Reading a minibinder interface through its edits

A tryptophan, with its broad double ring, stands out in the largely helical site considered here. The target is a DUF1440 domain-containing protein from Hymenobacteraceae, and the sequence shown may be just one domain of it.

Target: MKTKLKKQKKKYKDRGQNSIWQALGSGLAGAVAVTLIHETARRFIPDAPRMDVLGMRAIAKGMYKLDEQPPEANELFNWSIIGDLVSNTLYYSIGANGQQPWVKGTLLGSLAGIGGVVLPGPMGLGEEPSGRTPQTKAMTIAWYLLGGLVTAATAQAISQTNRNHRMPEDWAM

The binder has 74 residues and meets the site with two helices.

Starting binder: MKEEEIIKLAIMVKGYEVVIDLFKKGIENIEENSPDGDKDAKAALKEARAALKTLQLFHSPTKKLYEKELKEAQ

All structures and binding outcomes here are computed, and none comes from an assay. Each design edits the baseline, meaning the best binder so far. Edited residues always belong to the binder.

Problem. Would Phe23 to Leu with Ala48 to Lys give a stronger or a weaker predicted binder?

Solution. Neither; it seems equivalent, and the baseline stays. On the first helix, Phe23 rests against target Val150 and Ala153, whereas leucine only brushes Ala153. On the second, Lys48 reaches target Ala152 and Ala153, making closer contact than alanine does. The edits could be individually neutral or could cancel.

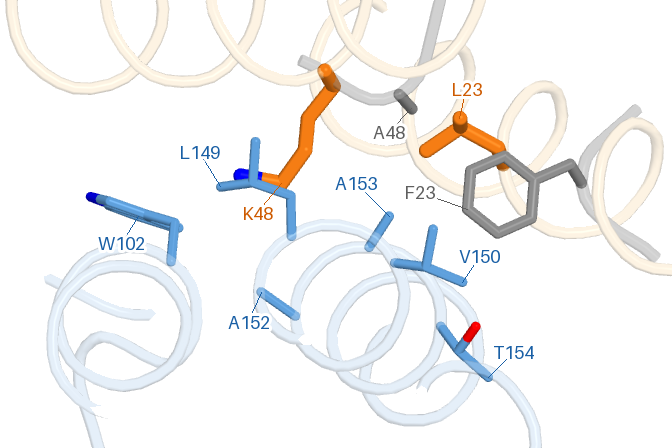
Phe23 to Leu and Ala48 to Lys near target Val150, Ala152 and Ala153, with old side chains gray, new ones orange and target residues blue. Here and below, any dashes link polar atoms that lie close in one sampled model; the text follows the consensus of the predictions, so the two can differ.

Problem. If we introduce Phe58 to His, should we expect the binder to improve?

Solution. No, expect a large decline. Phe58, on the second helix, nestles among target Ile37, Thr40, Ala41, Ile45 and Trp143. With histidine the binder shifts, the ring meets target Pro134 instead, and binder Asn29 loses its hydrogen bond to target Thr161. A smaller, polar ring probably suits this mostly hydrophobic pocket poorly.

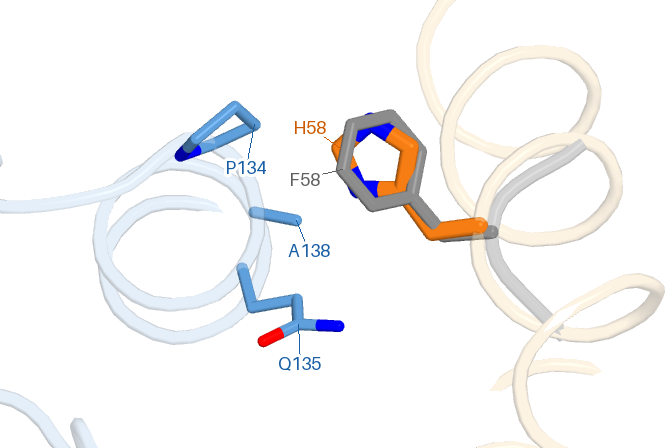
Phe58 to His near target Pro134, Gln135 and Ala138, with the old binder laid onto the new pose.

Problem. In deciding what to keep, should we expect Asn33 to Leu to bind worse than the baseline?

Solution. No, it is predicted to bind about the same. Asn33, late in the first helix, lies against target Asn164; leucine merely grazes target Gln160 and Arg163. Binder Asn29 trades its bond to target Thr161 for contact with Gln160, and binder Val19 gains target Val150. These polar contacts appear negotiable.

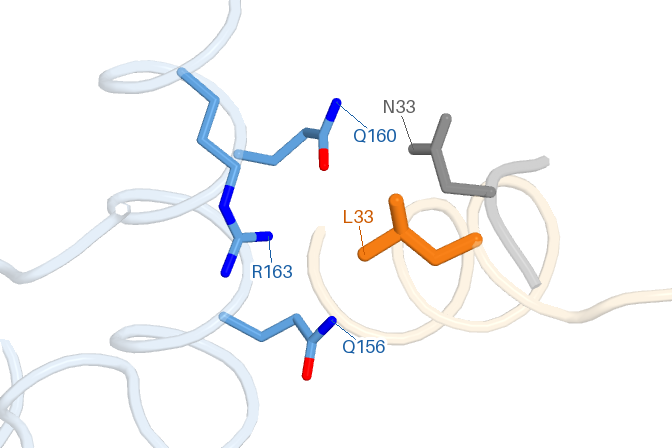
Asn33 to Leu near target Gln160 and Arg163, with the old binder laid onto the new pose.

Problem. Does Asn29 to Phe reduce the binder's predicted affinity?

Solution. Yes, it seems to decrease. This first-helix residue gives up its hydrogen bond to target Thr161 and leans on Gln160, while binder Val19 gains target Val150. The previous design loses the same bond without penalty, so a likelier cause is the bulky hydrophobic ring in polar surroundings.

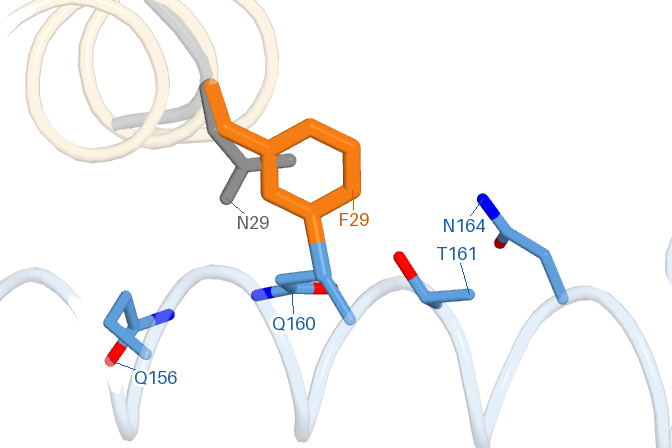
Asn29 to Phe near target Gln160, Thr161 and Asn164, with the old binder laid onto the new pose.

Problem. Would Tyr16 to Ile make a stronger or a weaker candidate for binding?

Solution. Much weaker, the prediction suggests. From the middle of the first helix, Tyr16 lies against target Leu36 and hydrogen-bonds to both its backbone and target Thr40. With isoleucine, no reliable binding arrangement emerges. It has neither the reach nor the hydroxyl of tyrosine, which probably anchors this helix.

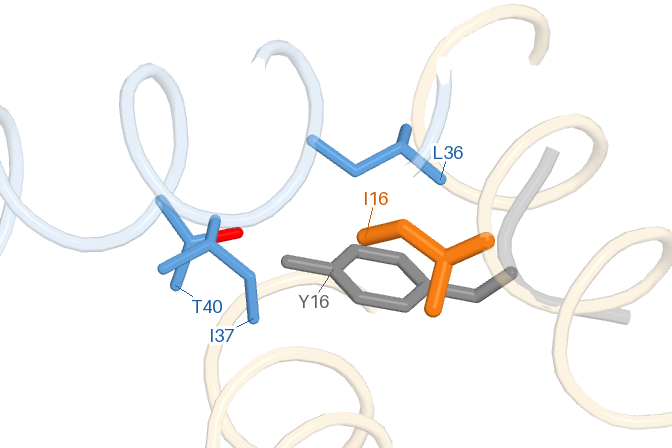
Tyr16 to Ile near target Leu36, Ile37 and Thr40, with the variant laid onto the earlier design's pose.

Problem. If we introduce Leu9 to Lys and Ala51 to Gly, should we expect an improvement?

Solution. No, expect a steep decline, with no dependable placement on the target. In the baseline, first-helix Leu9 only skims target Arg43, and second-helix Ala51 skims target Leu146 and Val150. Lysine might repel the arginine, and glycine might loosen the helix, but the pair does not separate these possibilities.

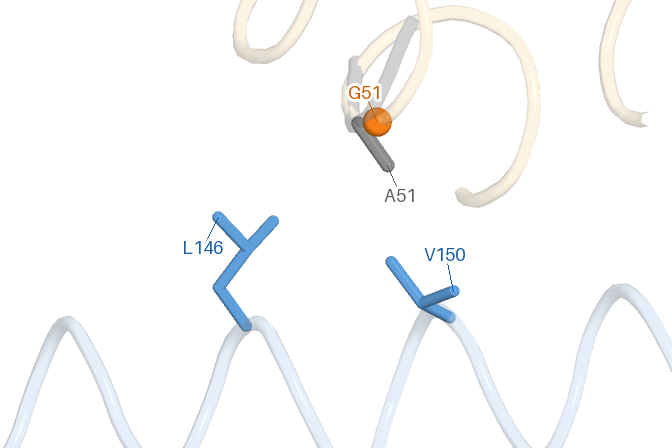
Ala51 to Gly near target Leu146 and Val150, with the variant laid onto the earlier design's pose.

Problem. Should we expect Phe23 to Leu, on its own, to bind worse than the baseline?

Solution. No, it is predicted to bind better, and it becomes the baseline. Contacts do not explain the gain, since leucine replaces packing against target Val150 and Ala153 with a faint touch on Ala153. Perhaps a smaller side chain lets the helices settle more comfortably. In hindsight, Ala48 to Lys appears to offset this benefit in the first design.

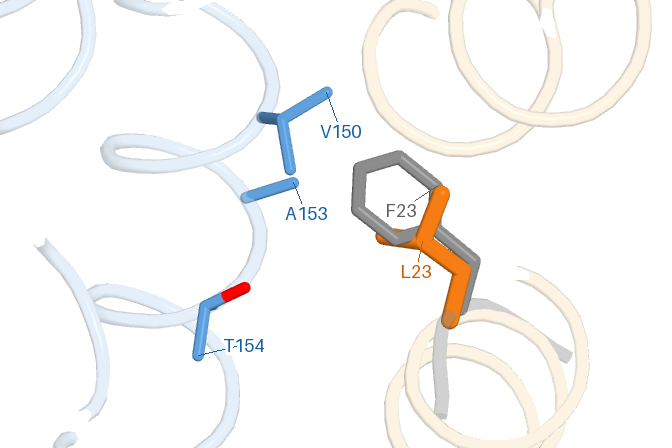
Phe23 to Leu near target Val150, Ala153 and Thr154.

Problem. Does Ser34 to Lys reduce predicted affinity?

Solution. No, it seems steady. Ser34, in the loop between the binder's helices, has only marginal contact with target Gln160 in this baseline. Lysine finds no lasting partner, so little is apparently lost or gained.

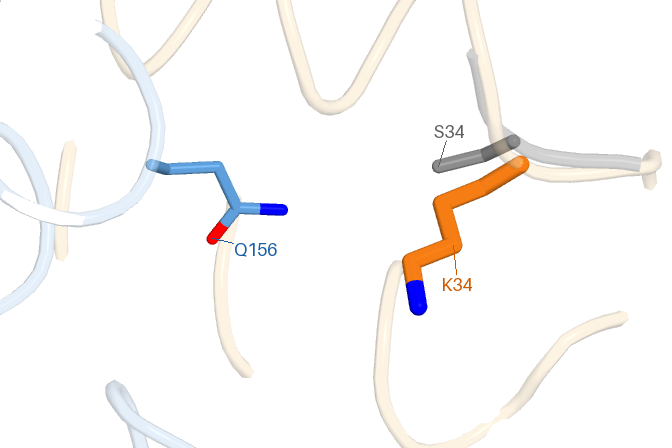
Ser34 to Lys near target Gln156, with the old binder laid onto the new pose.

Problem. Would Glu4 to Phe be a stronger or a weaker candidate?

Solution. Neither; predicted binding seems equivalent. Glu4, near the start of the first helix, hardly reaches target Asn74, and phenylalanine makes no consistent contact. A hydrophobic ring presumably offers little without a surface to cover.

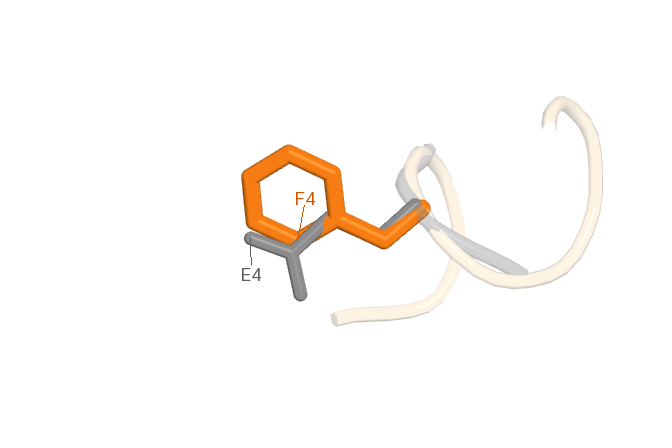
Glu4 to Phe, with the old binder laid onto the new pose and no target residue close enough to draw.

Problem. If we introduce Leu23 to Tyr and Leu55 to Arg, should we expect the binder to improve?

Solution. No, expect a large decline, with no trustworthy model of the complex. Leu55, on the second helix, normally sits against target Ile37, where a charged arginine could be costly to bury. Tyrosine also restores bulk where Leu23 just reaches target Ala153. Either edit could be responsible.

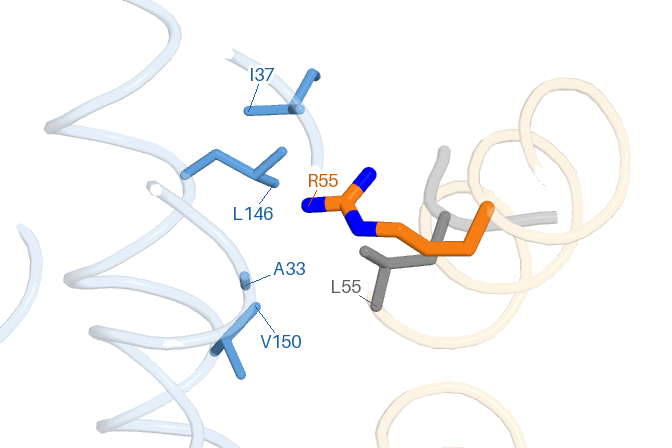
Leu55 to Arg near target Ala33, Ile37, Leu146 and Val150.

Problem. Should Tyr16 to Leu with Ala44 to Tyr be expected to bind worse than the baseline?

Solution. Yes, far worse in the prediction. Leu16 lacks tyrosine's hydrogen bonds and scarcely meets target Leu36 and Thr40. On the second helix, Tyr44 keeps target Trp102 but exchanges Gln156 for Val103. The binder shifts: its Met12 and Val19 gain contacts, but its Leu55, Thr62 and Leu65 lose target Ile37, Thr40 and Phe44, respectively. The earlier isoleucine result makes losing Tyr16 the leading suspect.

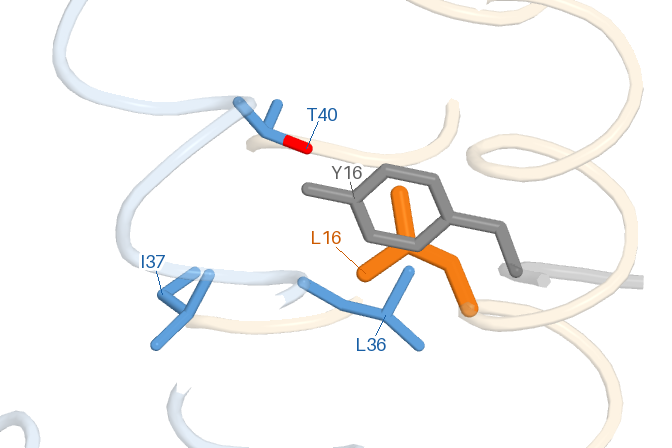
Tyr16 to Leu near target Leu36, Ile37 and Thr40.

Problem. Do Lys8 to Tyr and Asp40 to Glu together reduce predicted affinity?

Solution. No, it seems to increase, and both edits enter the baseline. Lys8, on the first helix, lies against target Phe77. Tyrosine keeps that contact, spreads onto target Glu39 and Arg43, and hydrogen-bonds to Glu39. On the second helix, Asp40 grazes target Gln156, while Glu40 has no stable partner. The contacts point toward tyrosine, though neither edit is tested alone.

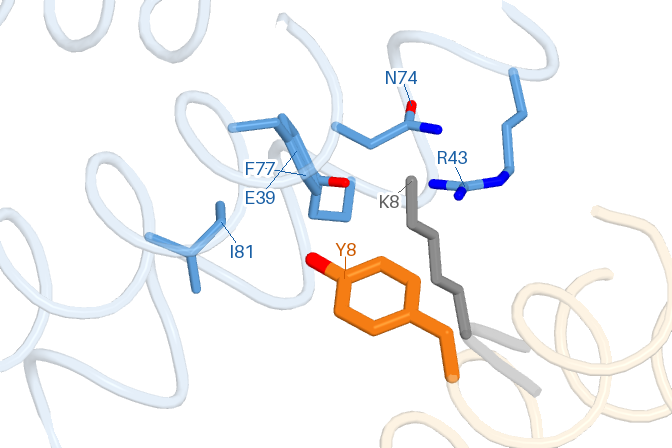
Lys8 to Tyr near target Glu39, Arg43 and Phe77.

Problem. Would Val19 to Met with Phe58 to Leu be a stronger or a weaker candidate?

Solution. Far weaker, as modelled. First-helix Met19 keeps target Val32 but exchanges Val150 for Ala29. Leu58 retains target Ile37 and Thr40 while letting go of Ala41, Ile45 and Trp143. An underfilled pocket would fit the histidine result, although methionine may share the blame.

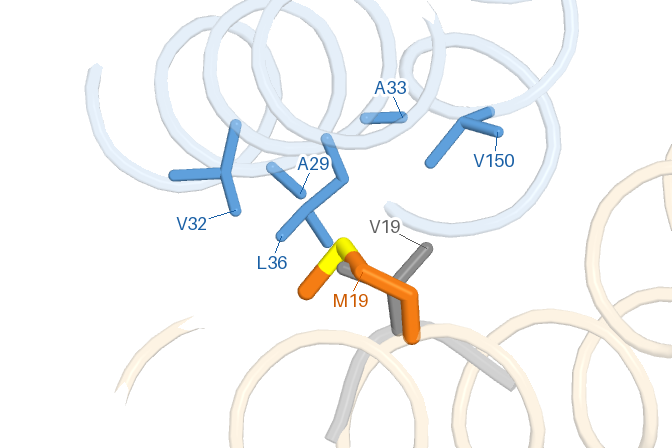
Val19 to Met near target Ala29, Val32 and Val150.

Problem. If we introduce Ala44 to Trp and Ala48 to Trp, should we expect an improvement?

Solution. No, expect no meaningful change. Both alanines already touch target Trp102. The new rings do too, and Trp48 extends to target Ala153 and Gln156. This region seems to accommodate bulk without rewarding it.

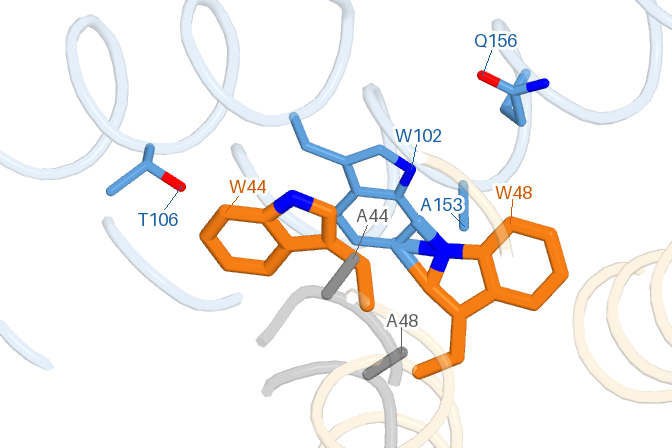
Ala44 to Trp and Ala48 to Trp near target Trp102, Ala153 and Gln156.

Problem. Should we expect Glu47 to Met to bind worse than the baseline?

Solution. No, the prediction is about the same. Second-helix Glu47 rests on target Leu149, and methionine rests on target Trp102 instead. One modest contact apparently substitutes for another, and the charge seems dispensable.

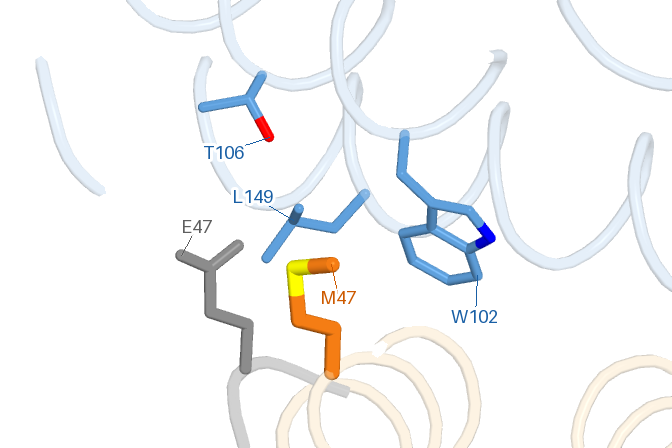
Glu47 to Met near target Trp102, Thr106 and Leu149.

Problem. Does Tyr8 to Arg reduce predicted affinity?

Solution. No, it seems to hold steady, and tyrosine stays. Arginine gives up target Glu39 and Arg43, keeps Phe77, and hydrogen-bonds to target Asn74 and Asn78. Binder Leu9 also settles against Arg43. Both tyrosine and arginine offer a flat group that can hydrogen-bond, which may matter more than the particular partner.

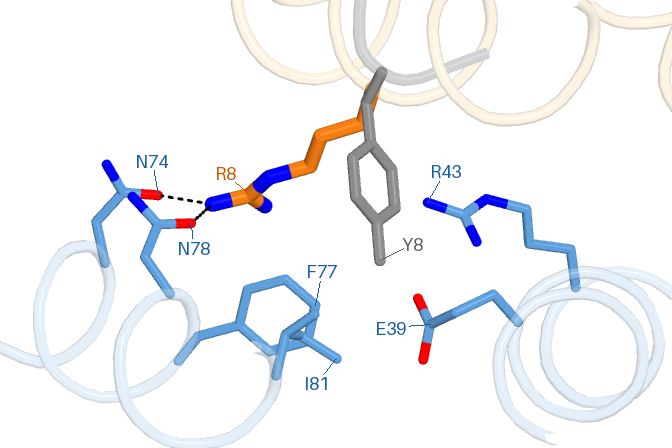
Tyr8 to Arg near target Glu39, Asn74, Phe77 and Asn78.

Problem. Would Leu9 to Asp with Leu23 to Tyr be a stronger or a weaker candidate?

Solution. Much weaker, the prediction suggests. Asp9 forms a salt bridge with target Arg43, but binder Glu5 loses its own, binder Tyr8 leaves Arg43, and binder Met12 leaves target Thr40. Tyr23 presses on target Leu149, Val150 and Ala153, and binder Val19 and Leu65 also gain contacts. The new salt bridge may simply displace existing interactions, and tyrosine may crowd the interface. Neither effect is isolated.

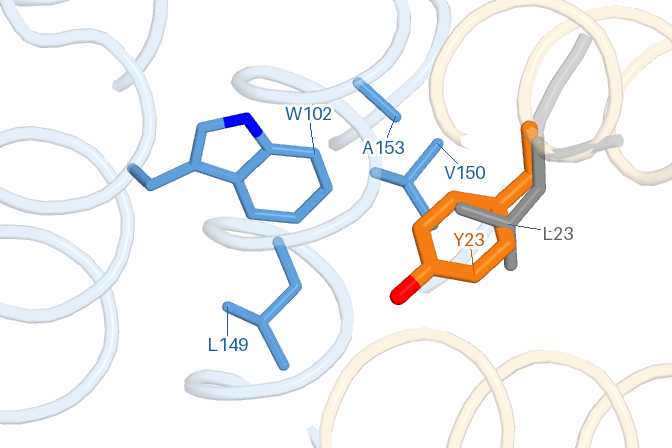
Leu23 to Tyr near target Leu149, Val150 and Ala153.

Problem. If we introduce Ala51 to Glu, should we expect the binder to improve?

Solution. Yes, improvement is expected, and this becomes the baseline. Ala51 touches target Leu149, while glutamate reaches Leu146 and Val150 as well; binder Ala48 loses target Trp102. An acid is surprising beside these hydrophobic residues. With no salt bridge in evidence, its carbon stem probably supplies the useful packing.

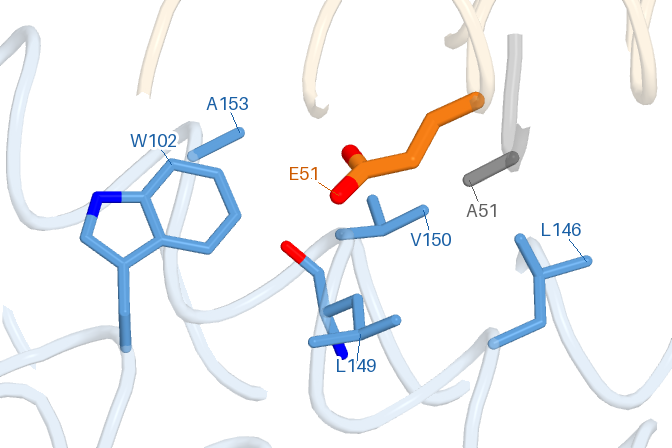
Ala51 to Glu near target Leu146, Leu149 and Val150.

The best design overall carries Lys8 to Tyr, Phe23 to Leu, Asp40 to Glu and Ala51 to Glu. It is predicted to bind far better than the starting binder, with a confidently modelled interface.

Final binder: MKEEEIIYLAIMVKGYEVVIDLLKKGIENIEENSPDGDKEAKAALKEARAELKTLQLFHSPTKKLYEKELKEAQ

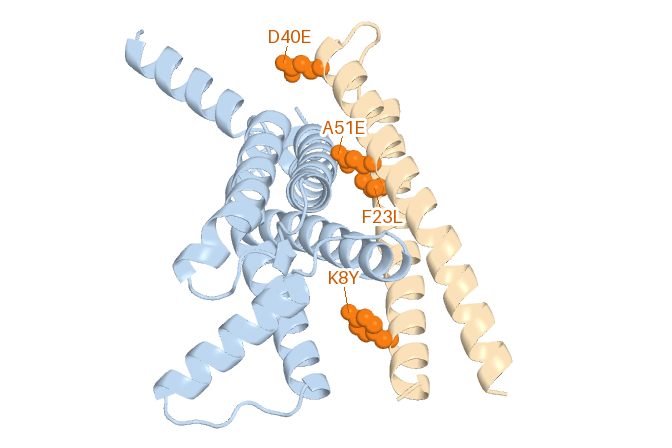
The whole final complex, with the target pale blue, the binder pale orange and the side chains that differ from the start as orange spheres.

The predictions favor keeping two aromatic anchors on the binder: Tyr16, hydrogen-bonding to target Leu36 and Thr40, and Phe58, filling the pocket around target Ile37 and Trp143. Around them, the best model retains hydrophobic binder residues Met12, Val19, Leu55 and Leu65, along with the salt bridge from binder Glu5 to target Arg43.

They also favor leucine over phenylalanine at binder position 23, glutamate's longer reach at 51, and a small polar residue at 29. Tyrosine and arginine serve about equally at 8, beside target Phe77. The edits tried at binder positions 4, 33, 34 and 47, and the added bulk around target Trp102, make little predicted difference.

The clearest things to avoid are shrinking either anchor and placing a bulky hydrophobic ring at binder position 29. A charge at 9 or 55, methionine at 19, tyrosine at 23 and glycine at 51 also deserve caution, though each fares poorly only in combination with another edit and is never tested alone.